Side-chain swaps in a minibinder against a peptidase S24/S26A/S26B/S26C domain-containing protein

Target, from unclassified Ignavibacteriota: MPNYSDLNTRQLYDLIFDYVTLQLSGFDKSDQLKLLKTVADNREDGLYDKALNEAMSNHIPYIPAIDDDYEVPEYITILNKSLQNTNYGLAEISGDEMKSQGLIDGQYVLYEKNTLPKNNDIVMIEYKNQVMVKNYMKKNDKIILSTSNGRFSNIEIDSLVKYKILGIVRLSINKI

Starting binder: GLSREELKQLLAAAMMLSEENFDVTQALLNIVEFLEDKGVDPDKVNALRRGVIESYQRTQKKIQEIEIALREAIKKQ

A model of the two together, with the target as the first chain:
């Protein structure tokens, strides 16, 4: 970790500006920014905040097209952060529709992309233009999607039908 | 014209390029931070870091424009 106390005020300002820009772009600089805030606050009142506000004012966020051709159920919101991660995506669960699968309102699910599911994995899958979360089973030339409680009919997908595994659910994360 | 499936394949490629640009940029930033830790002139390090950030932003903007155009073309199919 470099010694930020050795930087002059202009160098400190520029570094804070650049690291806030990087943070807003998805490059994690939180540890460096915490230290930079301490150094800047000791140097000059408002120095950190001025650089922060200028960087935030200049940031142009990526805004994806809203018209993704998936139909996403109201209880699932796919978050755009997957473009900043090598192999993981994040989705938010709303409501109680997924409760039988252990996913409750306000949870995030982290799913691993670009890997093949195994039998009994929970998958995020697009089928017939609809995103869903289901237990995955492959038998012969068919894929069987089910719920954990068995109360809903299984969905059977012939291997010749188009579907897409968006990822394998690895973790659920509660909001506090 | 391109088929809907070909357009989706191009969109997937653009998304992969976006992730590759992020990964390359992270590697470049790690090199710049290594130079900073070794006490290289802070003004030279800042110029290098600023160049890396600007290159990332230009490339991401171009990829975003391609993604938007492809999503619009897919929507019209």
């Amino acid at each position: 970790m470099p010694n930020y106390s050795d930087l002059n005020t202009r160098q400190l300002y520029d570094l804070i500006f650049d690291y806030v820009t990087l943070q807003l772009s998805g490059f994690d600089k939180s540890d460096q920014l915490k230290l930079l805030k301490t150094v800047a606050d000791n140097r000059e009142d408002g120095l950190y905040d001025k650089a922060l506000n200028e960087a935030m004012s200049n940031h142009i966020p990526y805004i994806p097209a809203i018209d993704d051709d998936y139909e996403v159920p109201e209880y699932i919101t796919i978050l755009n952060k997957s473009l900043q991660n090598t192999n993981y995506g994040l989705a938010e669960i709303s409501g109680d529709e997924m409760k039988s699968q252990g996913l409750i309102d306000g949870q995030y699910v982290l799913y691993e992309k670009n890997t093949l599911p195994k039998n009994n994995d929970i998958v995020m899958i697009e089928y017939k233009n609809q995103v869903m979360v289901k237990n995955y089973m492959k038998k012969n030339d068919k894929i069987i999607l089910s719920t954990s409680n068995g109360r809903f009919s299984n969905i059977e997908i012939d291997s010749l039908v188009k579907y897409k595994i968006l990822g394998i659910v690895r973790l659920s994360i509660n909001k506090i | 014209g391109l088929s809907r499936e070909e357009l989706k394949q191009l969109l997937a490629a653009a998304m992969m390029l976006s992730e590759e640009n992020f990964d390359v940029t992270q590697a470049l930033l790690n090199i710049v931070e290594f130079l900073e830790d070794k006490g290289v002139d802070p003004d030279k390090v800042n110029a290098l870091r600023r160049g890396v950030i600007e290159s990332y932003q230009r490339t991401q903007k171009k990829i975003q424009e391609i993604e938007i155009a492809l999503r619009e073309a897919i929507k019209k199919q």

All structures and outcomes below were computed predictions, not laboratory measurements.

Round 1. The swaps were K8R, F22M, I53E and Q64F. Binder K8 had grazed target D69, while F22 lay against target G26 and F27, I53 against D18 and L22, and Q64 against Y62. Given these swaps, the variant was expected to bind far more weakly than the starting binder, which remained the running best. No reliable pose emerged. A carboxylate between an acid and a leucine was one plausible cause.

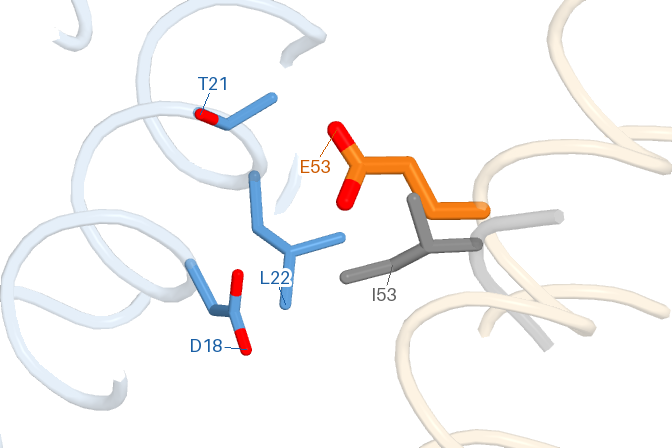
I53E beside target D18, T21 and L22, with the old side chain gray, the new one orange and target residues blue. Dashes in these pictures mark polar contacts in a single prediction; the text goes by what most predictions agree on, which may be fewer bonds.

Round 2. E33D and R50Y changed residues that had formed salt bridges with target K29 and D18, respectively. With them, predicted binding weakened. D33 kept its bridge, but Y50 only brushed D18. In the shifted pose, binder R49 also lost its D18 bridge, while gaining a hydrogen bond to target Y19. Leaving D18 without its positive partners probably hurt.

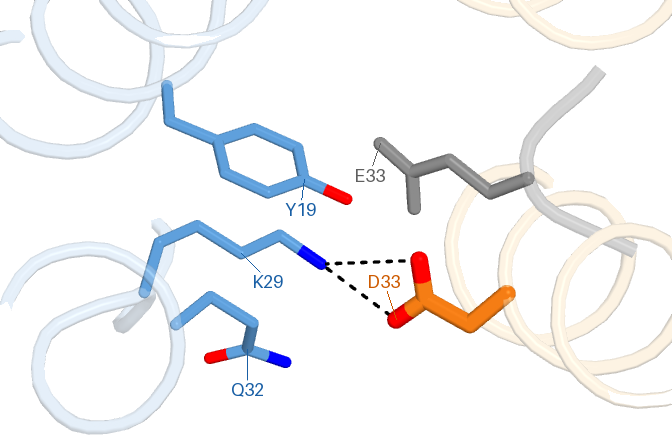
E33D with target Y19, K29 and Q32.

Round 3. E33V replaced the partner of target K29, and I68W a residue without stable target contact. The pair rendered the binder less potent in the prediction. The pose moved, V33 merely grazed target Y19, and W68 found no lasting partner. Valine cannot pair with lysine, a likely source of the loss.

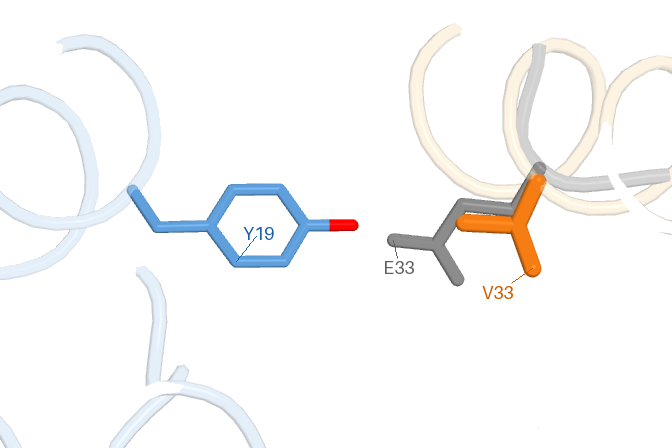
E33V near target Y19, with the old binder superposed on the new pose.

Round 4. E5D altered a position with no persistent contact, and T25W one resting on target F27. Applied to this binder, they were predicted to be detrimental to binding. W25 still met F27, but the pose shifted and binder K75 reached target T77. The bulky indole may have displaced the helix.

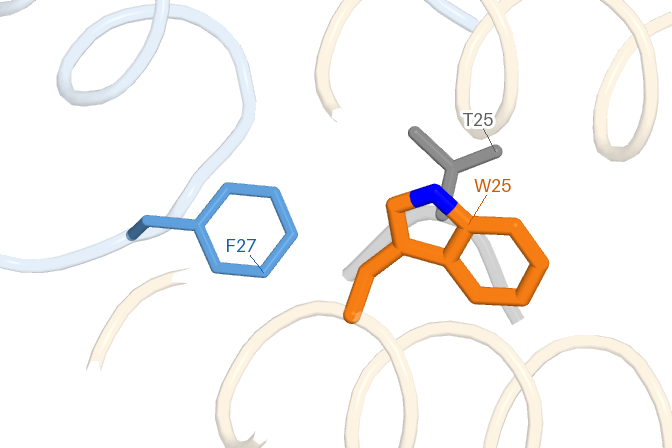
T25W beside target F27.

Round 5. E19Q changed a residue without regular target contact, and E36M one lying against target P2. Given both, the variant was expected to surpass the running best in binding, and it took over that role. Q19 stayed unengaged, M36 touched target P2 and L15, and binder P42 gained contact with target Q11. Methionine plausibly suited this nonpolar patch better than a carboxylate, although the swaps were not separated.

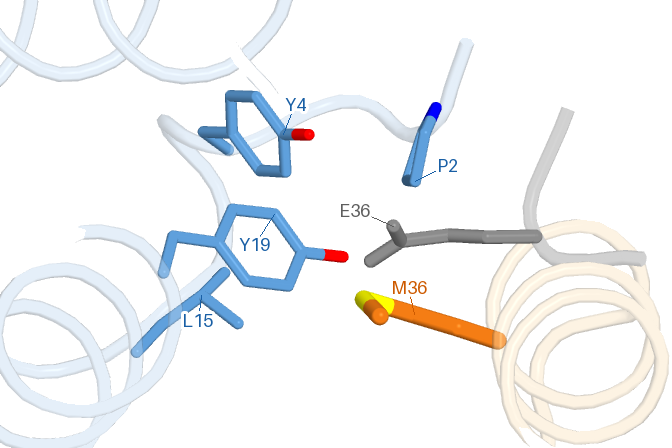
E36M among target P2, Y4, L15 and Y19.

Round 6. F22V and Y56L replaced aromatic residues that had both rested on target F27, with F22 also covering G26. With these swaps, modelled binding weakened sharply. Both new residues still reached F27, but the G26 contact disappeared and the pose moved. Smaller aliphatic groups probably enclosed the target's ring less well.

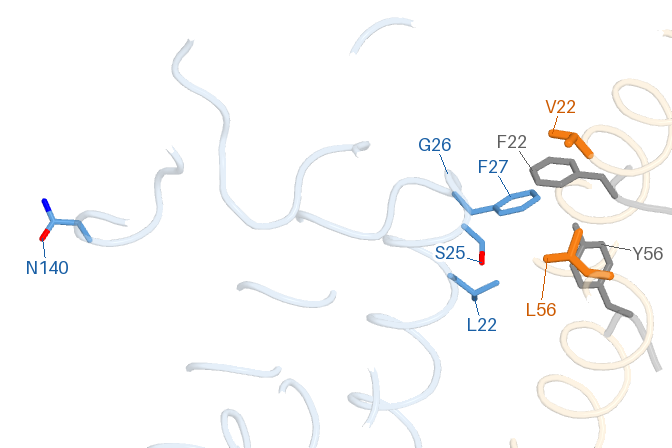
F22V and Y56L around target L22, S25, G26 and F27.

Round 7. Q64E changed a residue lying on target Y62, and R71K one that skimmed target P64. They rendered the binder neither appreciably more nor less potent in the prediction, and were not kept. After a shift in pose, E64 still lay on Y62 and K71 brushed it, suggesting some tolerance at this edge.

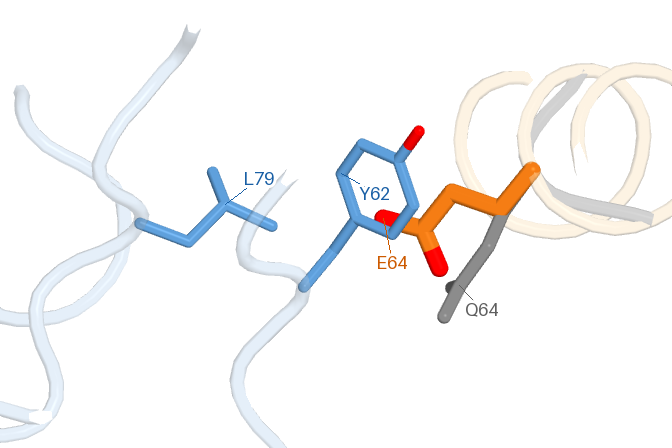
Q64E near target Y62 and L79, with the old binder superposed on the new pose.

Round 8. The swaps were F22Y and R49Q. Binder F22 had covered target G26 and F27, while R49 lay along target L15, D18 and Y19 and formed a salt bridge with D18. Applied together, they were predicted to impair binding. In an altered pose, Y22 kept the old contacts and added a hydrogen bond to the G26 backbone, but Q49 retained only Y19. The lost charge and reach seemed the likelier cost.

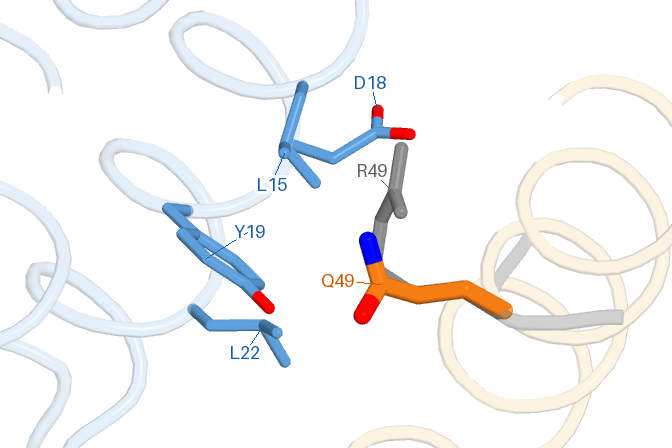
R49Q with target L15, D18, Y19 and L22, the old binder superposed on the new pose.

Round 9. This round combined R49Q, R50K, I53L and K75R. Binder R49 had bridged to target D18 and R50 to D14 and D18, while I53 touched target D18 and L22 and K75 grazed D67. Given these swaps, the variant was expected to fall far short of the running best in binding. The pose moved, Q49 lost its bridge, K50 held only D18, and L53 lay on target T21 and L22. R75 paired with target D67 and D69, which apparently could not offset the thinner pairing at D14 and D18.

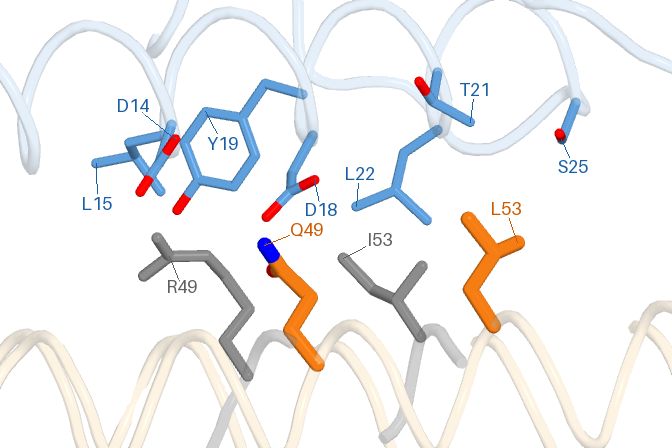
R49Q and I53L facing target L15, D18, Y19, T21 and L22.

Round 10. M36G replaced the residue on target P2 and L15, and Y56K one on target F27. With them, predicted binding dropped steeply, and the binder could not be placed with confidence. Glycine removes a side chain and destabilizes helices, while lysine brought charge to a nonpolar contact, so either could have been responsible.

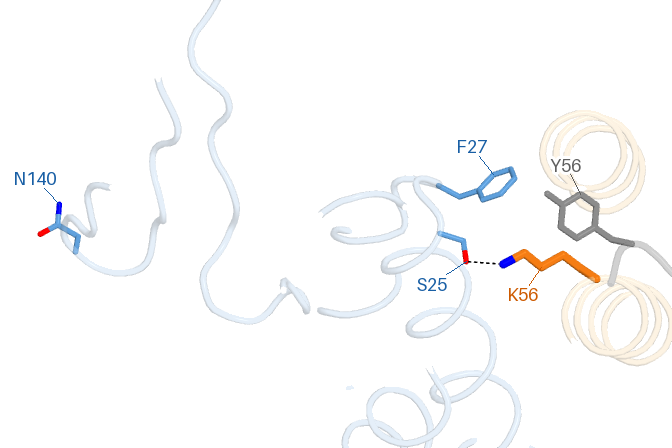
Y56K near target S25, F27 and N140.

Round 11. F22R changed the ring over target G26 and F27, and I68F a residue that skimmed target Y62 and I63. These rendered the binder less potent in the model. R22 hydrogen-bonded to the backbone of target S25 and G26 and still touched F27, while F68 had no stable contact. The polar bonds may have been a poor exchange for aromatic packing.

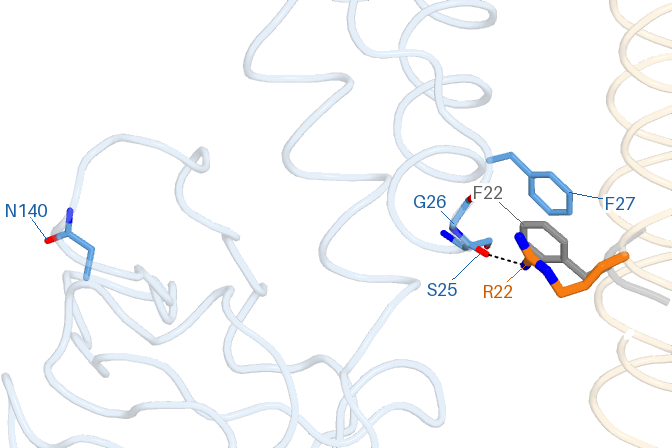
F22R with target S25, G26 and F27.

Round 12. The swaps were F22W, D43N, R49K and E67D. Binder F22 had covered target G26 and F27, D43 bonded to target R10 and Q11, R49 spanned L15, D18 and Y19, and E67 grazed Y62. Applied to this binder, the set was predicted to be strongly detrimental to binding. W22 added a hydrogen bond to the target S25 backbone, and K49 kept the D18 bridge but lost Y19. N43 and D67 disengaged, and the shifted binder's P42 left target L7 and Q11. Release of the start of the binder's second helix probably contributed.

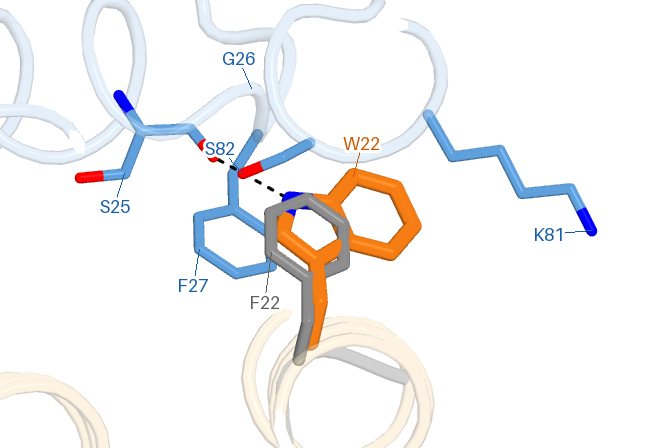
F22W near target S25, G26 and F27, with the old binder superposed on the new pose.

Round 13. L17A, S18R and T59I changed positions without stable target contacts, and K75R one that brushed target D67. Given these swaps, the variant was expected to bind better than the running best, which it replaced. The pose shifted, but none of the new residues held a lasting contact, so the contacts did not explain the gain.

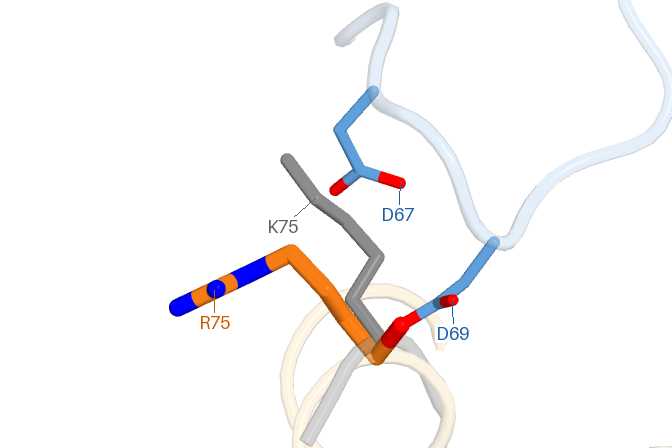
K75R with target D67 and D69, the old binder superposed on the new pose.

Round 14. E72K replaced an acid close to the like charge of target D67, and Q77A changed the binder's unengaged C-terminal residue. With the pair, predicted binding improved, and the variant became the running best. K72 only grazed target E71, and A77 remained free. Relief of repulsion near this acidic loop was the likeliest explanation.

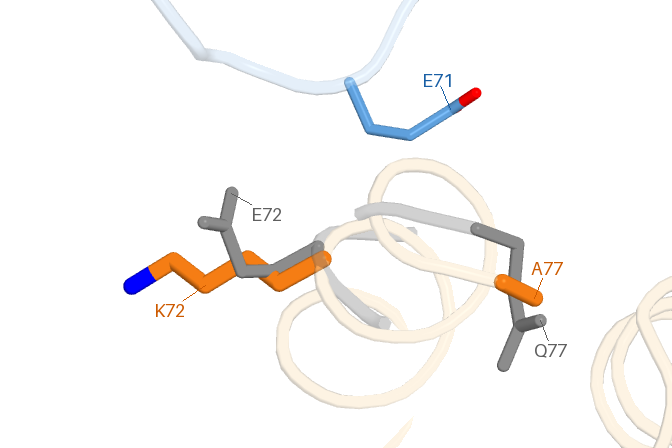
E72K and Q77A with target E71, the old binder superposed on the new pose.

Round 15. E33S and R71N came next. Binder E33 had bridged to target K29 and hydrogen-bonded to Y19 and Q32, while R71 rested on target E71. The swaps rendered the binder much less potent in the prediction. S33 only skimmed Y19 and K29, and N71 made glancing contacts around target A65 and V72. As the pose moved, binder R18 and E67 gained target Y62 and I68 lost it. Serine probably lacked the charge and length for glutamate's polar network.

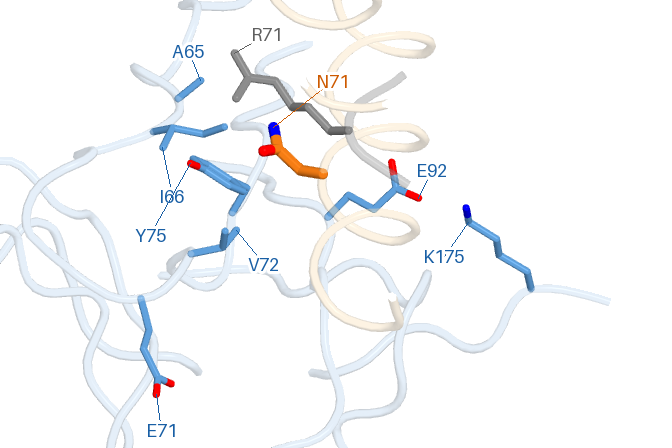
R71N among target A65, I66, E71, V72 and Y75.

Round 16. E33D shortened the partner of target Y19, K29 and Q32, and A69E changed a position lacking stable contact. Applied together, they were predicted to harm binding severely. D33 kept Y19 and K29 but lost Q32, and E69 stayed unengaged. Binder M36 and D37 gained contacts near the target's N-terminus, while R49 left target L15. Shorter reach and added negative charge may both have mattered, but the contacts did not account for so large a loss.

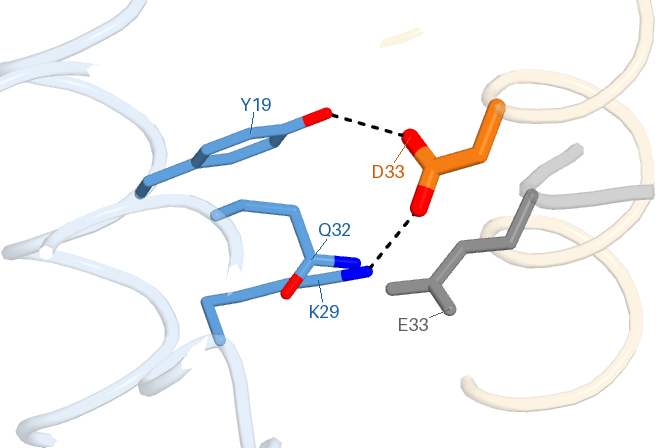
E33D facing target Y19, K29 and Q32.

Round 17. The swaps were R18E, F22Y, R50K and Y56H. In the running best, binder R18 had paired with target D105 and R50 with D14 and D18, while F22 and Y56 flanked target F27. Given these swaps, the variant was expected to fall short of the running best in binding. E18 lost its bridge, K50 kept only D18, Y22 traded packing on G26 for a hydrogen bond to the target S25 backbone, and H56 stayed on F27. The missing salt bridges were a plausible cause.

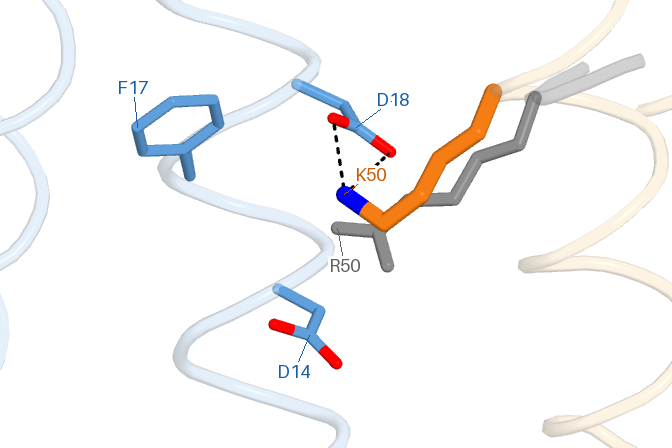
R50K opposite target D14, F17 and D18.

The best design overall came from round 14 and carried L17A, S18R, E19Q, E36M, T59I, E72K, K75R and Q77A. It had a confidently modelled interface and was predicted to bind far better than the starting binder.

Its sequence was: GLSREELKQLLAAAMMARQENFDVTQALLNIVEFLMDKGVDPDKVNALRRGVIESYQRIQKKIQEIEIALRKAIRKA

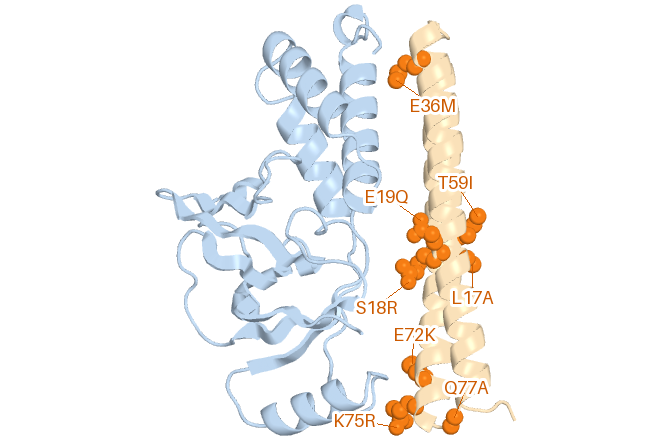
The final complex, with the target pale blue, the binder pale orange and side chains differing from the start as orange spheres.

Because swaps always came in groups, preferences at single positions remained inferences. The predictions favored a largely nonpolar enclosure for target F27 and L22, built from binder F22, T25, Q26, L29, I53 and Y56. They favored arginines at binder 49 and 50 against target D18 and D14, and a full-length glutamate at 33 for target Y19, K29 and Q32. Near the target's N-terminus, they favored methionine at 36 against P2, with P42 and D43 holding L7 and Q11. At the margins, positive residues appeared suitable at 18, opposite target D105, and at 72, near the target's acidic loop.

The predictions disfavored variants that replaced the aromatics at 22 and 56, enlarged 25, shortened 33, replaced the arginine at 49 or 50, or put glycine at 36 or an acid at 53. Extra backbone hydrogen bonds from position 22 never accompanied a predicted gain.